# Fitting an antibody Fv to a Planococcaceae DNA-binding protein

This site on a DNA-binding protein from Planococcaceae mixes basic side chains and histidines on short helices with loops rich in glycine and proline. A binder has to accommodate charge, greasy patches and exposed backbone all at once. Every structure and binding effect here is computed rather than measured, and may be mistaken.

Target: MKDNHTSTPLPPGVSKPAVRALHHHGIFTLEELATKSFKEVQAYHGIGPKVLRILEEALKVNGLSFLTD

Starting Fv: VH: EVQLVESGGALVQPGRSLRLSCAASGFTFSGIYMHWVRQAPGKGLEWVSGINGGGGPLGYADSVKGRFTISRDNAKNSLYLQVNSLRAEDTALYYCVKEPSDYDYDDNPDADGEYWGQGTLVTVSS VL: DIVMTQFPLSLPVTPGEPASISCRSSQSLLQSDGLNLLDWYLQKPGQSPQLLIYLVSNRASGVPDRFSGSGSGTDFTLKISRVEAEDVGVYYCMQWSNLETFGQGTRLEIK

Structure prediction before any mutation:
């Protein structure tokens, strides 16, 4: 049986600049976000501390986390 | 309170240049995407250009590409549009626009929204 | 460039009646995450434009629930369930999938 991996969408409350930044870096799902480190995502233009908290909490709620260094 | 105050509009002849400015206050300007949108008298809205928080342009509308340059000075909380080789069709009210913010400003919820200034009028006429 | 086409361009309505404005894009606005990068704006007479609805269907702060948006891909609709006098103005759709492009505007007028 094929393993059904669910693509988890970005959480509500991600702002327009954050959507621009994440899409520019090819990130459309929480699973894709989890392939990036916190420091890497923090450095994207349009990503600030508020959206980082939203993204980090969304990862945690879904059993994911940013890639550890 | 968020305020966006545009300036630099004038009546000028074709071929001349102007520098439009937008003074921003009431939010942390660095890190916020900003735009210029114009509206010719009696006409609709036209996006001109946008810029990310670090000063990287998002691009330009075809109608202004090669003639207009967007920039910002985060130390002065100011957005700029250099408008060169002006033509009659550039006559418009030029708005400064702040995108919605989610950039660490949950302490000031009024600053999270999208805001438009009142515009600065550029008239290109002989 | 993505062209945005609105219909109708002029919309006279009687207060209390519903209104519907259509917006069509020349290319799909649907992203691979399921988001459609389309917003609606209202410019009331003598005022700067204001954001009304973002990402197709989310009302901006302070926007009454009689406004709703729907659609996906290339076809989008703004609906007003019961038009009030304060709703007079020009409505614009705007895509931000590739640069930004406004529709031509739909002028809503009270009959």
């Amino acid at each position: 049986m094929k393993d059904n991996h669910t693509s988890t969408p970005l959480p509500p409350g991600v702002s327009k600049p954050a959507v621009r930044a994440l899409h520019h870096h090819g990130i459309f799902t929480l699973e894709e976000l989890a392939t990036k480190s916190f420091k890497e995502v923090q450095a994207y233009h349009g990503i600030g501390p508020k959206v980082l908290r939203i993204l980090e909490e969304a990862l945690k709620v879904n059993g994911l986390s940013f890639l550890t260094d | 309170e968020v305020q966006l105050v545009e300036s630099g509009g004038a009546l000028v002849q074709p071929g001349r240049s102007l520098r439009l400015s937008c003074a921003a206050s009431g939010f942390t300007f660095s890190g916020i995407y900003m735009h210029w949108v114009r509206q010719a008298p009696g006409k609709g809205l036209e996006w001109v250009s946008g810029i990310n928080g670090g000063g990287g342009p998002l691009g330009y509308a075809d109608s202004v590409k090669g003639r207009f340059t967007i920039s910002r000075d985060n130390a002065k909380n100011s957005l700029y549009l250099q408008v060169n080789s002006l033509r009659a069709e550039d006559t418009a009210l030029y708005y400064c626009v702040k995108e919605p913010s989610d950039y660490d400003y949950d302490d000031n919820p009024d600053a999270d929204g999208e805001y438009w200034g009142q515009g600065t009028l550029v008239t290109v006429s002989s | 460039d993505i062209v945005m086409t609105q219909f109708p361009l002029s919309l006279p309505v009687t207060p209390g009646e519903p209104a519907s404005i259509s917006c069509r894009s020349s290319q799909s606005l649907l992203q691979s995450d399921g988001l459609n990068l389309l917003d609606w704006y209202l410019q009331k007479p003598g005022q700067s434009p204001q954001l009304l609805i973002y990402l197709v269907s989310n009302r901006a702060s302070g926007v009454p629930d009689r406004f709703s948006g729907s659609g996906s891909g290339t076809d989008f609709t703004l609906k007003i369930s019961r038009v009030e006098a304060e709703d007079v103005g020009v409505y614009y759709c705007m895509q931000w999938s590739n640069l930004e492009t406004f529709g031509q505007g739909t002028r809503l007028e009270i009959k």

HC and LC mark the binder's heavy and light chains, and unprefixed residues belong to the target. Numbering is sequential along each chain, rather than following an antibody scheme.

At the outset, HC Glu99 and LC Glu100 pair with Arg20, LC Asp39 pairs with Lys16, and LC Trp96 lies against both basic residues. CDR-L1 covers His23 and Phe28, while the heavy chain meets the stretch from His45 to Arg53. This design is the first lead.

## LC S32I

Grafting LC S32I onto the current lead leaves its predicted grip about the same. In CDR-L1, serine only grazes Phe28, whereas isoleucine rests against it. The greasy pairing is reasonable, but heavy-chain contacts with His45 and Gly46 slip, perhaps cancelling any gain. The edit is not kept.

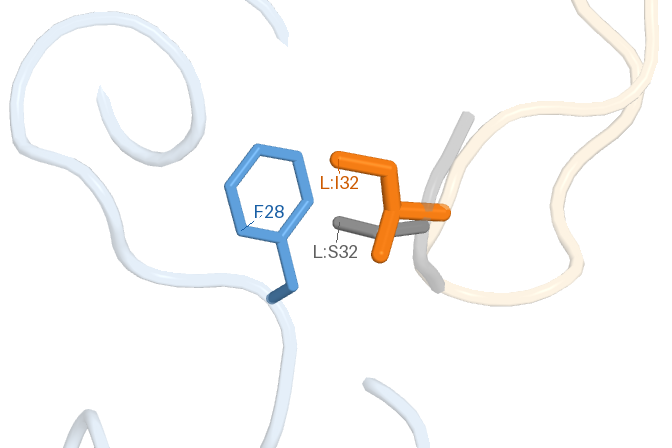
LC S32I beside Phe28, with the old side chain gray, the new one orange and target residues blue. The close-ups each come from a single predicted structure, whose polar contacts are dashed; the text counts only contacts that most of the models share.

## LC W96D

The LC W96D variant is predicted to be less able to bind. The CDR-L3 tryptophan spans Lys16, Val19 and Arg20; with aspartate, the complex cannot be modelled reliably. An acid looks plausible near these basic residues, but probably cannot replace the broad indole surface. Tryptophan stays.

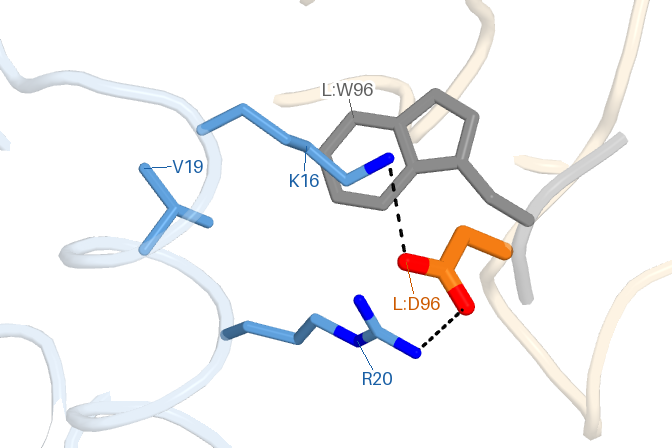
LC W96D with Lys16, Val19 and Arg20.

## HC G31R

HC G31R is likely an improvement. Glycine in CDR-H1 has no consistent partner, while arginine reaches the backbone of Gln42 and Tyr44, plausibly donating hydrogen bonds to their carbonyls. HC Leu58 also settles against Arg20. This candidate becomes the current lead.

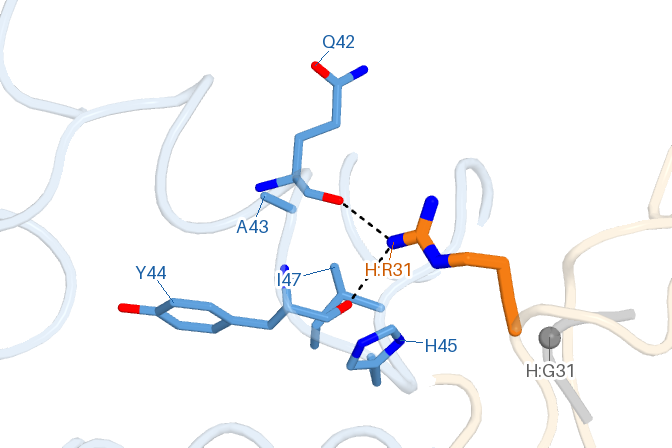
HC G31R near Gln42, Tyr44 and neighbouring residues.

## LC Q31D + S32V

Together, LC Q31D + S32V are expected to lower affinity. Before the edits, LC Gln31 leans on His23 and LC Ser32 brushes Phe28; afterwards, no dependable pose emerges. Since isoleucine is tolerated at LC 32, the shorter, charged aspartate is the natural suspect, but neither edit is tested alone. Both are dropped.

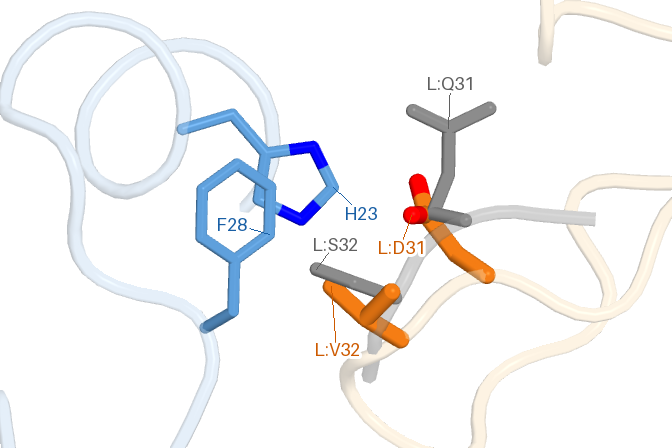
LC Q31D + S32V with His23 and Phe28.

## LC W96Q

Grafting LC W96Q onto the current lead greatly loosens its predicted grip, and again the pose is uncertain. Glutamine is neutral, so aspartate's charge is unlikely to be the whole problem at this position. Both edits remove the ring covering Lys16, Val19 and Arg20, which seems the common cause. The lead keeps tryptophan.

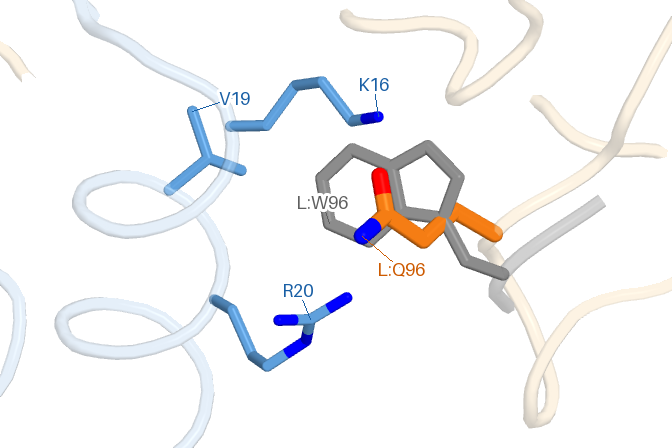
LC W96Q with Lys16, Val19 and Arg20.

## HC L58K + Y103S

The HC L58K + Y103S variant is predicted to bind about as well. Lysine in CDR-H2 gives up leucine's contact with Arg20. In CDR-H3, tyrosine lies along Ile47, Gly48 and Pro49 and hydrogen-bonds to the Ile47 backbone, whereas serine just skims Pro49. HC Tyr33 loses contacts too, but HC Arg31 picks up the Ile47 backbone and HC Glu99 meets Pro17, which may compensate. Neither edit is kept.

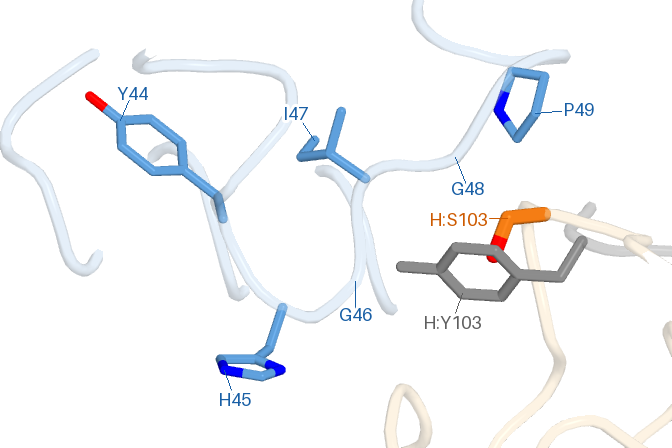
HC Y103S beside the stretch from Tyr44 to Pro49.

## LC L35Y

LC L35Y is likely a wash. Leucine in CDR-L1 touches Val19; tyrosine retains that contact, adds Leu10 and hydrogen-bonds to the Pro11 backbone. LC Asp33 also meets Leu10, while HC Tyr33 loses its packing against His45. The extra contacts bring no clear predicted gain, and the lead stands.

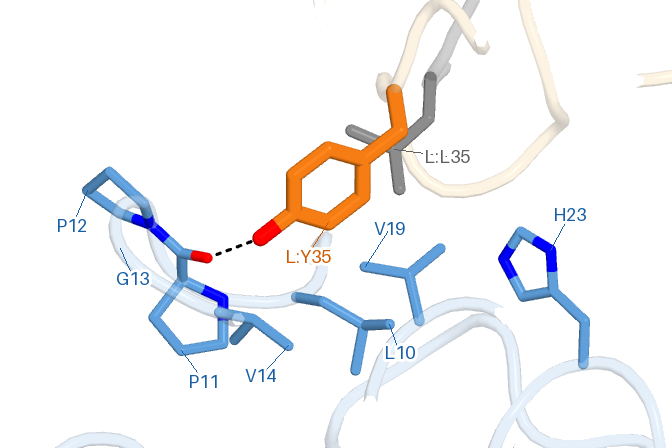
LC L35Y near Leu10, Pro11 and Val19.

## HC G54L

HC G54L is expected to leave affinity intact. Leucine gives CDR-H2 a firmer contact with His45 than glycine's glancing one, but HC Tyr33 releases Gly46 and HC Leu58 releases Arg20. This looks like an even trade, and glycine stays.

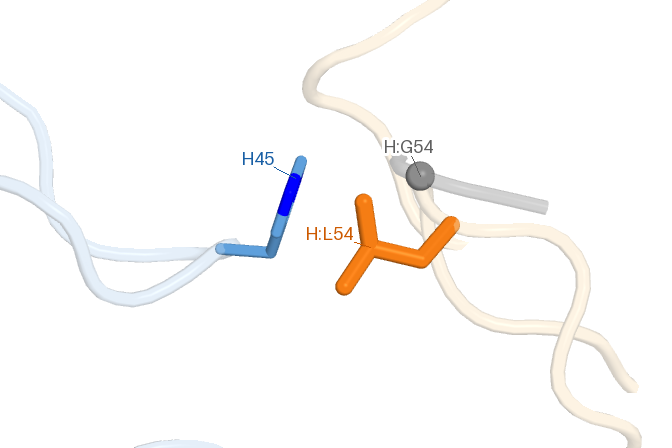
HC G54L beside His45.

## LC L37E

Grafting LC L37E onto the current lead makes little difference to its modelled grip. This CDR-L1 position swaps a nonpolar contact with His23 for a hydrogen bond, and LC Asp33 gains Leu10. Histidine can accept either kind of partner, and the new bond may only repay the cost of desolvating glutamate. The edit is set aside.

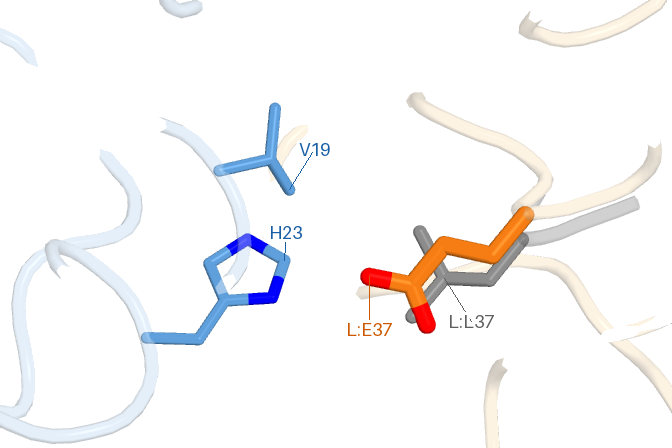
LC L37E with Val19 and His23.

## LC D33W

The LC D33W variant is predicted to be less able to bind. Aspartate in CDR-L1 hydrogen-bonds to His23 and touches Phe28. Tryptophan spreads across Pro9, Leu10, Val19, His23 and Phe28, but forfeits that bond, while LC Gln31 loses His23 and LC Leu35 loses Val19. The ring seems to displace its neighbours, and a new salt bridge from LC Glu100 to Lys16 does not make up for it. The edit is dropped.

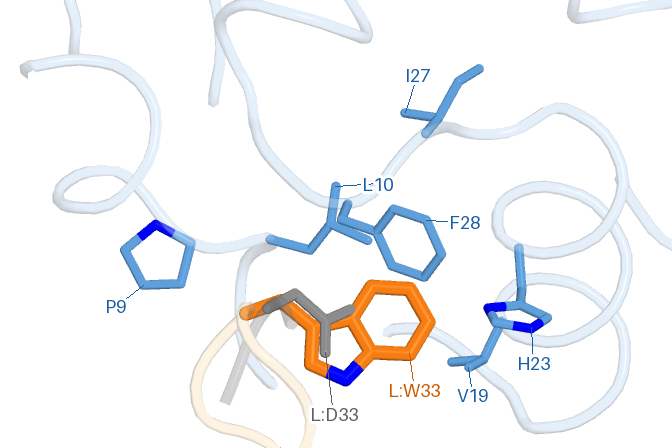
LC D33W among Pro9, Leu10, Val19, His23 and Phe28.

## LC S32R

LC S32R is likely an improvement. Where serine hardly reaches Phe28, arginine lies against the ring and forms a salt bridge with the target's Glu32. Isoleucine also contacts Phe28 without a predicted benefit, so the charge pair is the probable difference. This becomes the current lead.

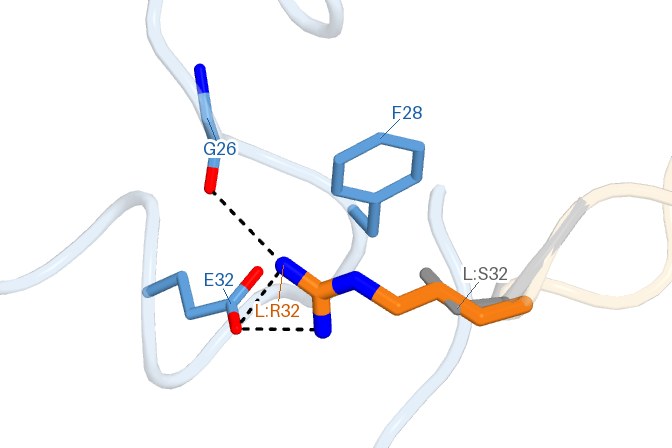
LC S32R with the target's Gly26, Phe28 and Glu32.

## LC D33S

LC D33S is expected to raise affinity. Serine preserves aspartate's hydrogen bond to His23 and contact with Phe28, nestles against Leu10 and His23, and gains a main-chain hydrogen bond with Leu10. LC Leu37 also meets His23, though CDR-H3 sheds contacts with Pro17, Gly48 and Lys50. A small, neutral side chain probably lets the backbones approach. The edit is carried forward.

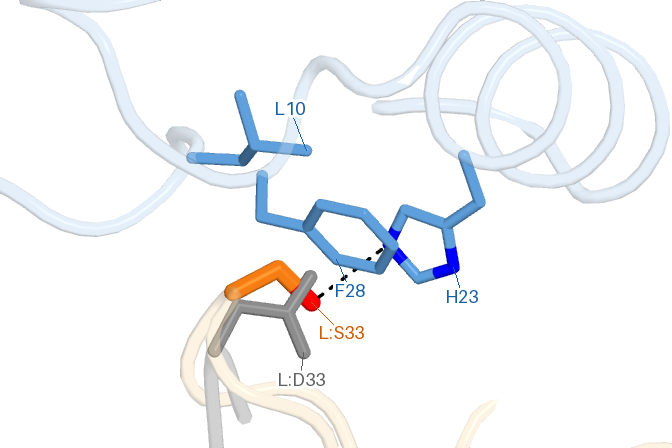
LC D33S with Leu10, His23 and Phe28.

## HC P57R + LC L35Y

Grafting HC P57R + LC L35Y onto the current lead greatly improves its predicted grip. Proline in CDR-H2 has no stable contact, whereas arginine lies against His24 and hydrogen-bonds to it. Tyrosine trades leucine's Leu10 contact for Val14, keeps Val19, and bonds to the backbone of Pro11, Gly13 and Val14. LC Ser33 adds a main-chain bond with Phe28, while HC Arg31 and HC Tyr33 lose bonds to Ile47 and His45.

LC L35Y alone makes little difference on an earlier lead, so the gain could come from arginine, from tyrosine in its altered surroundings, or from both. The pair enters the lead.

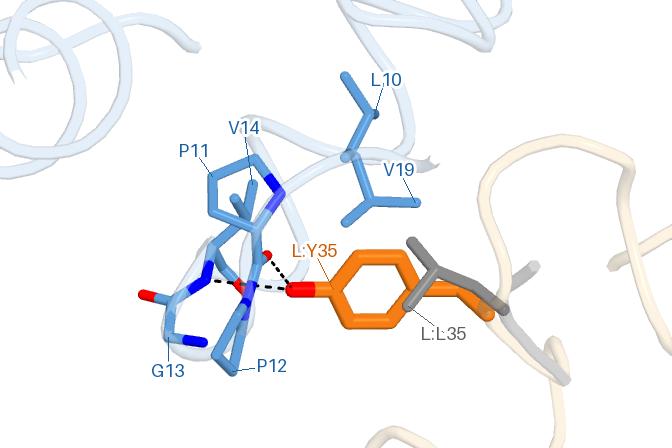
LC L35Y beside Val19 and the loop from Leu10 to Val14.

## HC R57N + LC Y35V

The HC R57N + LC Y35V variant is predicted to bind less well. Asparagine loses hold of His24, and valine, unable to bond to the Pro11–Val14 loop, only brushes Val19 and His23. LC Ser33 loses its main-chain bond with Phe28, although HC Tyr33 recovers Pro17 and His45. Reach appears to matter, but the paired edits cannot show which position matters more. The lead stands.

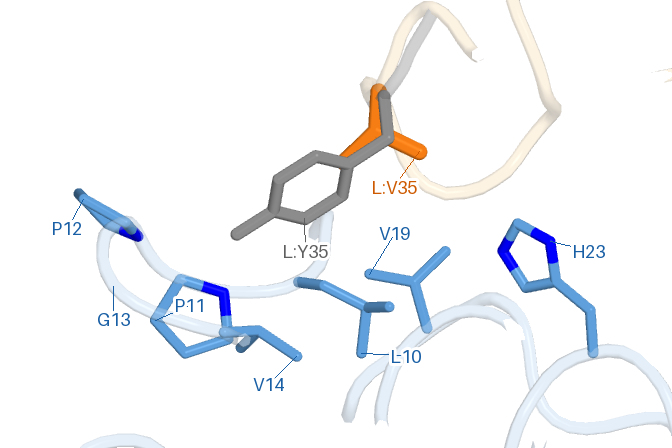
LC Y35V near Pro11, Gly13, Val14, Val19 and His23.

## HC Y105Q

HC Y105Q is likely a wash. The CDR-H3 tyrosine makes only fleeting contact with Pro49, and glutamine rests against Lys50 instead. The position seems peripheral, and tyrosine stays.

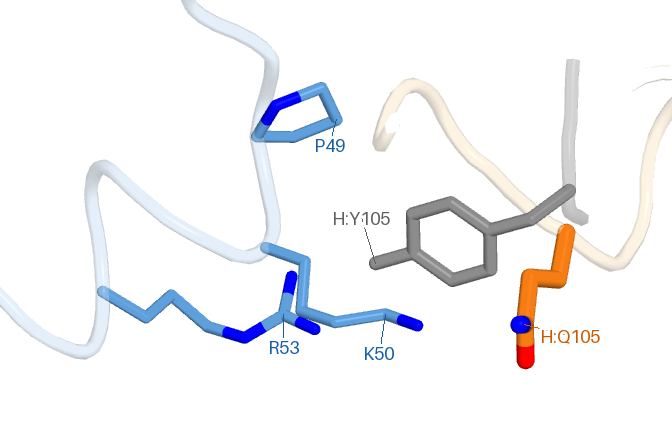
HC Y105Q near Pro49, Lys50 and Arg53.

## LC S33H

LC S33H is expected to lower affinity sharply. Histidine keeps serine's main-chain bonds with Leu10 and Phe28 and its hydrogen bond to His23, but no longer fits snugly against His23. Elsewhere, HC Arg57 loses its bond to His24, and Lys16 exchanges LC Leu55 for LC Tyr41. As with tryptophan, bulk may disturb the wider fit, though these changes do not fully explain so large a drop. Serine stays.

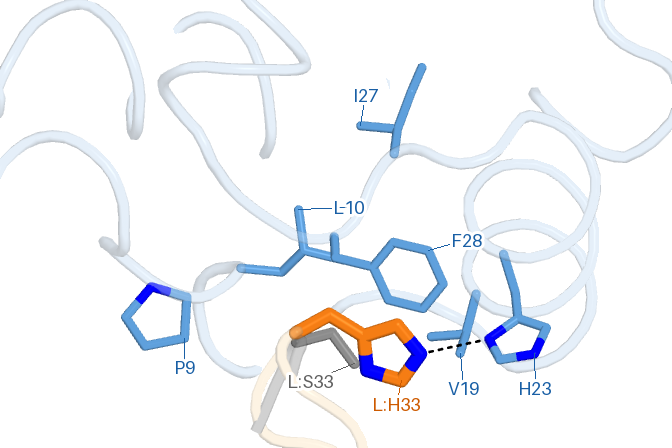
LC S33H with Leu10, His23, Phe28 and nearby residues.

## The resulting design

The best design carries HC G31R + P57R and LC S32R + D33S + L35Y. It is predicted to bind far better than the start, with a confidently modelled interface.

Final Fv: VH: EVQLVESGGALVQPGRSLRLSCAASGFTFSRIYMHWVRQAPGKGLEWVSGINGGGGRLGYADSVKGRFTISRDNAKNSLYLQVNSLRAEDTALYYCVKEPSDYDYDDNPDADGEYWGQGTLVTVSS VL: DIVMTQFPLSLPVTPGEPASISCRSSQSLLQRSGYNLLDWYLQKPGQSPQLLIYLVSNRASGVPDRFSGSGSGTDFTLKISRVEAEDVGVYYCMQWSNLETFGQGTRLEIK

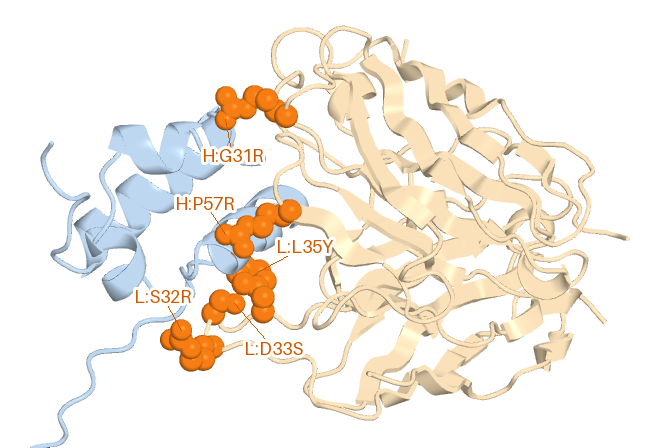
The whole final complex, with the target pale blue, the binder pale orange and side chains that differ from the start as orange spheres.

## What this target wants

The predictions favor a broad aromatic, LC Trp96, over Lys16, Val19 and Arg20, with the acids HC Glu99, LC Glu100 and LC Asp39 balancing the positive charge.

In CDR-L1, they favor arginine at LC 32 to reach Phe28 and the target's Glu32, and a small, neutral hydrogen bonder at LC 33 beside Leu10 and His23. LC Tyr35 against the Pro11–Val14 backbone and HC Arg57 against His24 are supported as a pair. Arginine is also favored at HC 31, although its backbone bonds are not among the final model's steady contacts.

The predictions argue against polar replacements for LC Trp96, bulky rings at LC 33, and shortening HC Arg57 and LC Tyr35 together. LC Gln31 is safest left alone, while the edits tried at HC 54, HC 105 and LC 37 show that a new contact need not bring a predicted gain.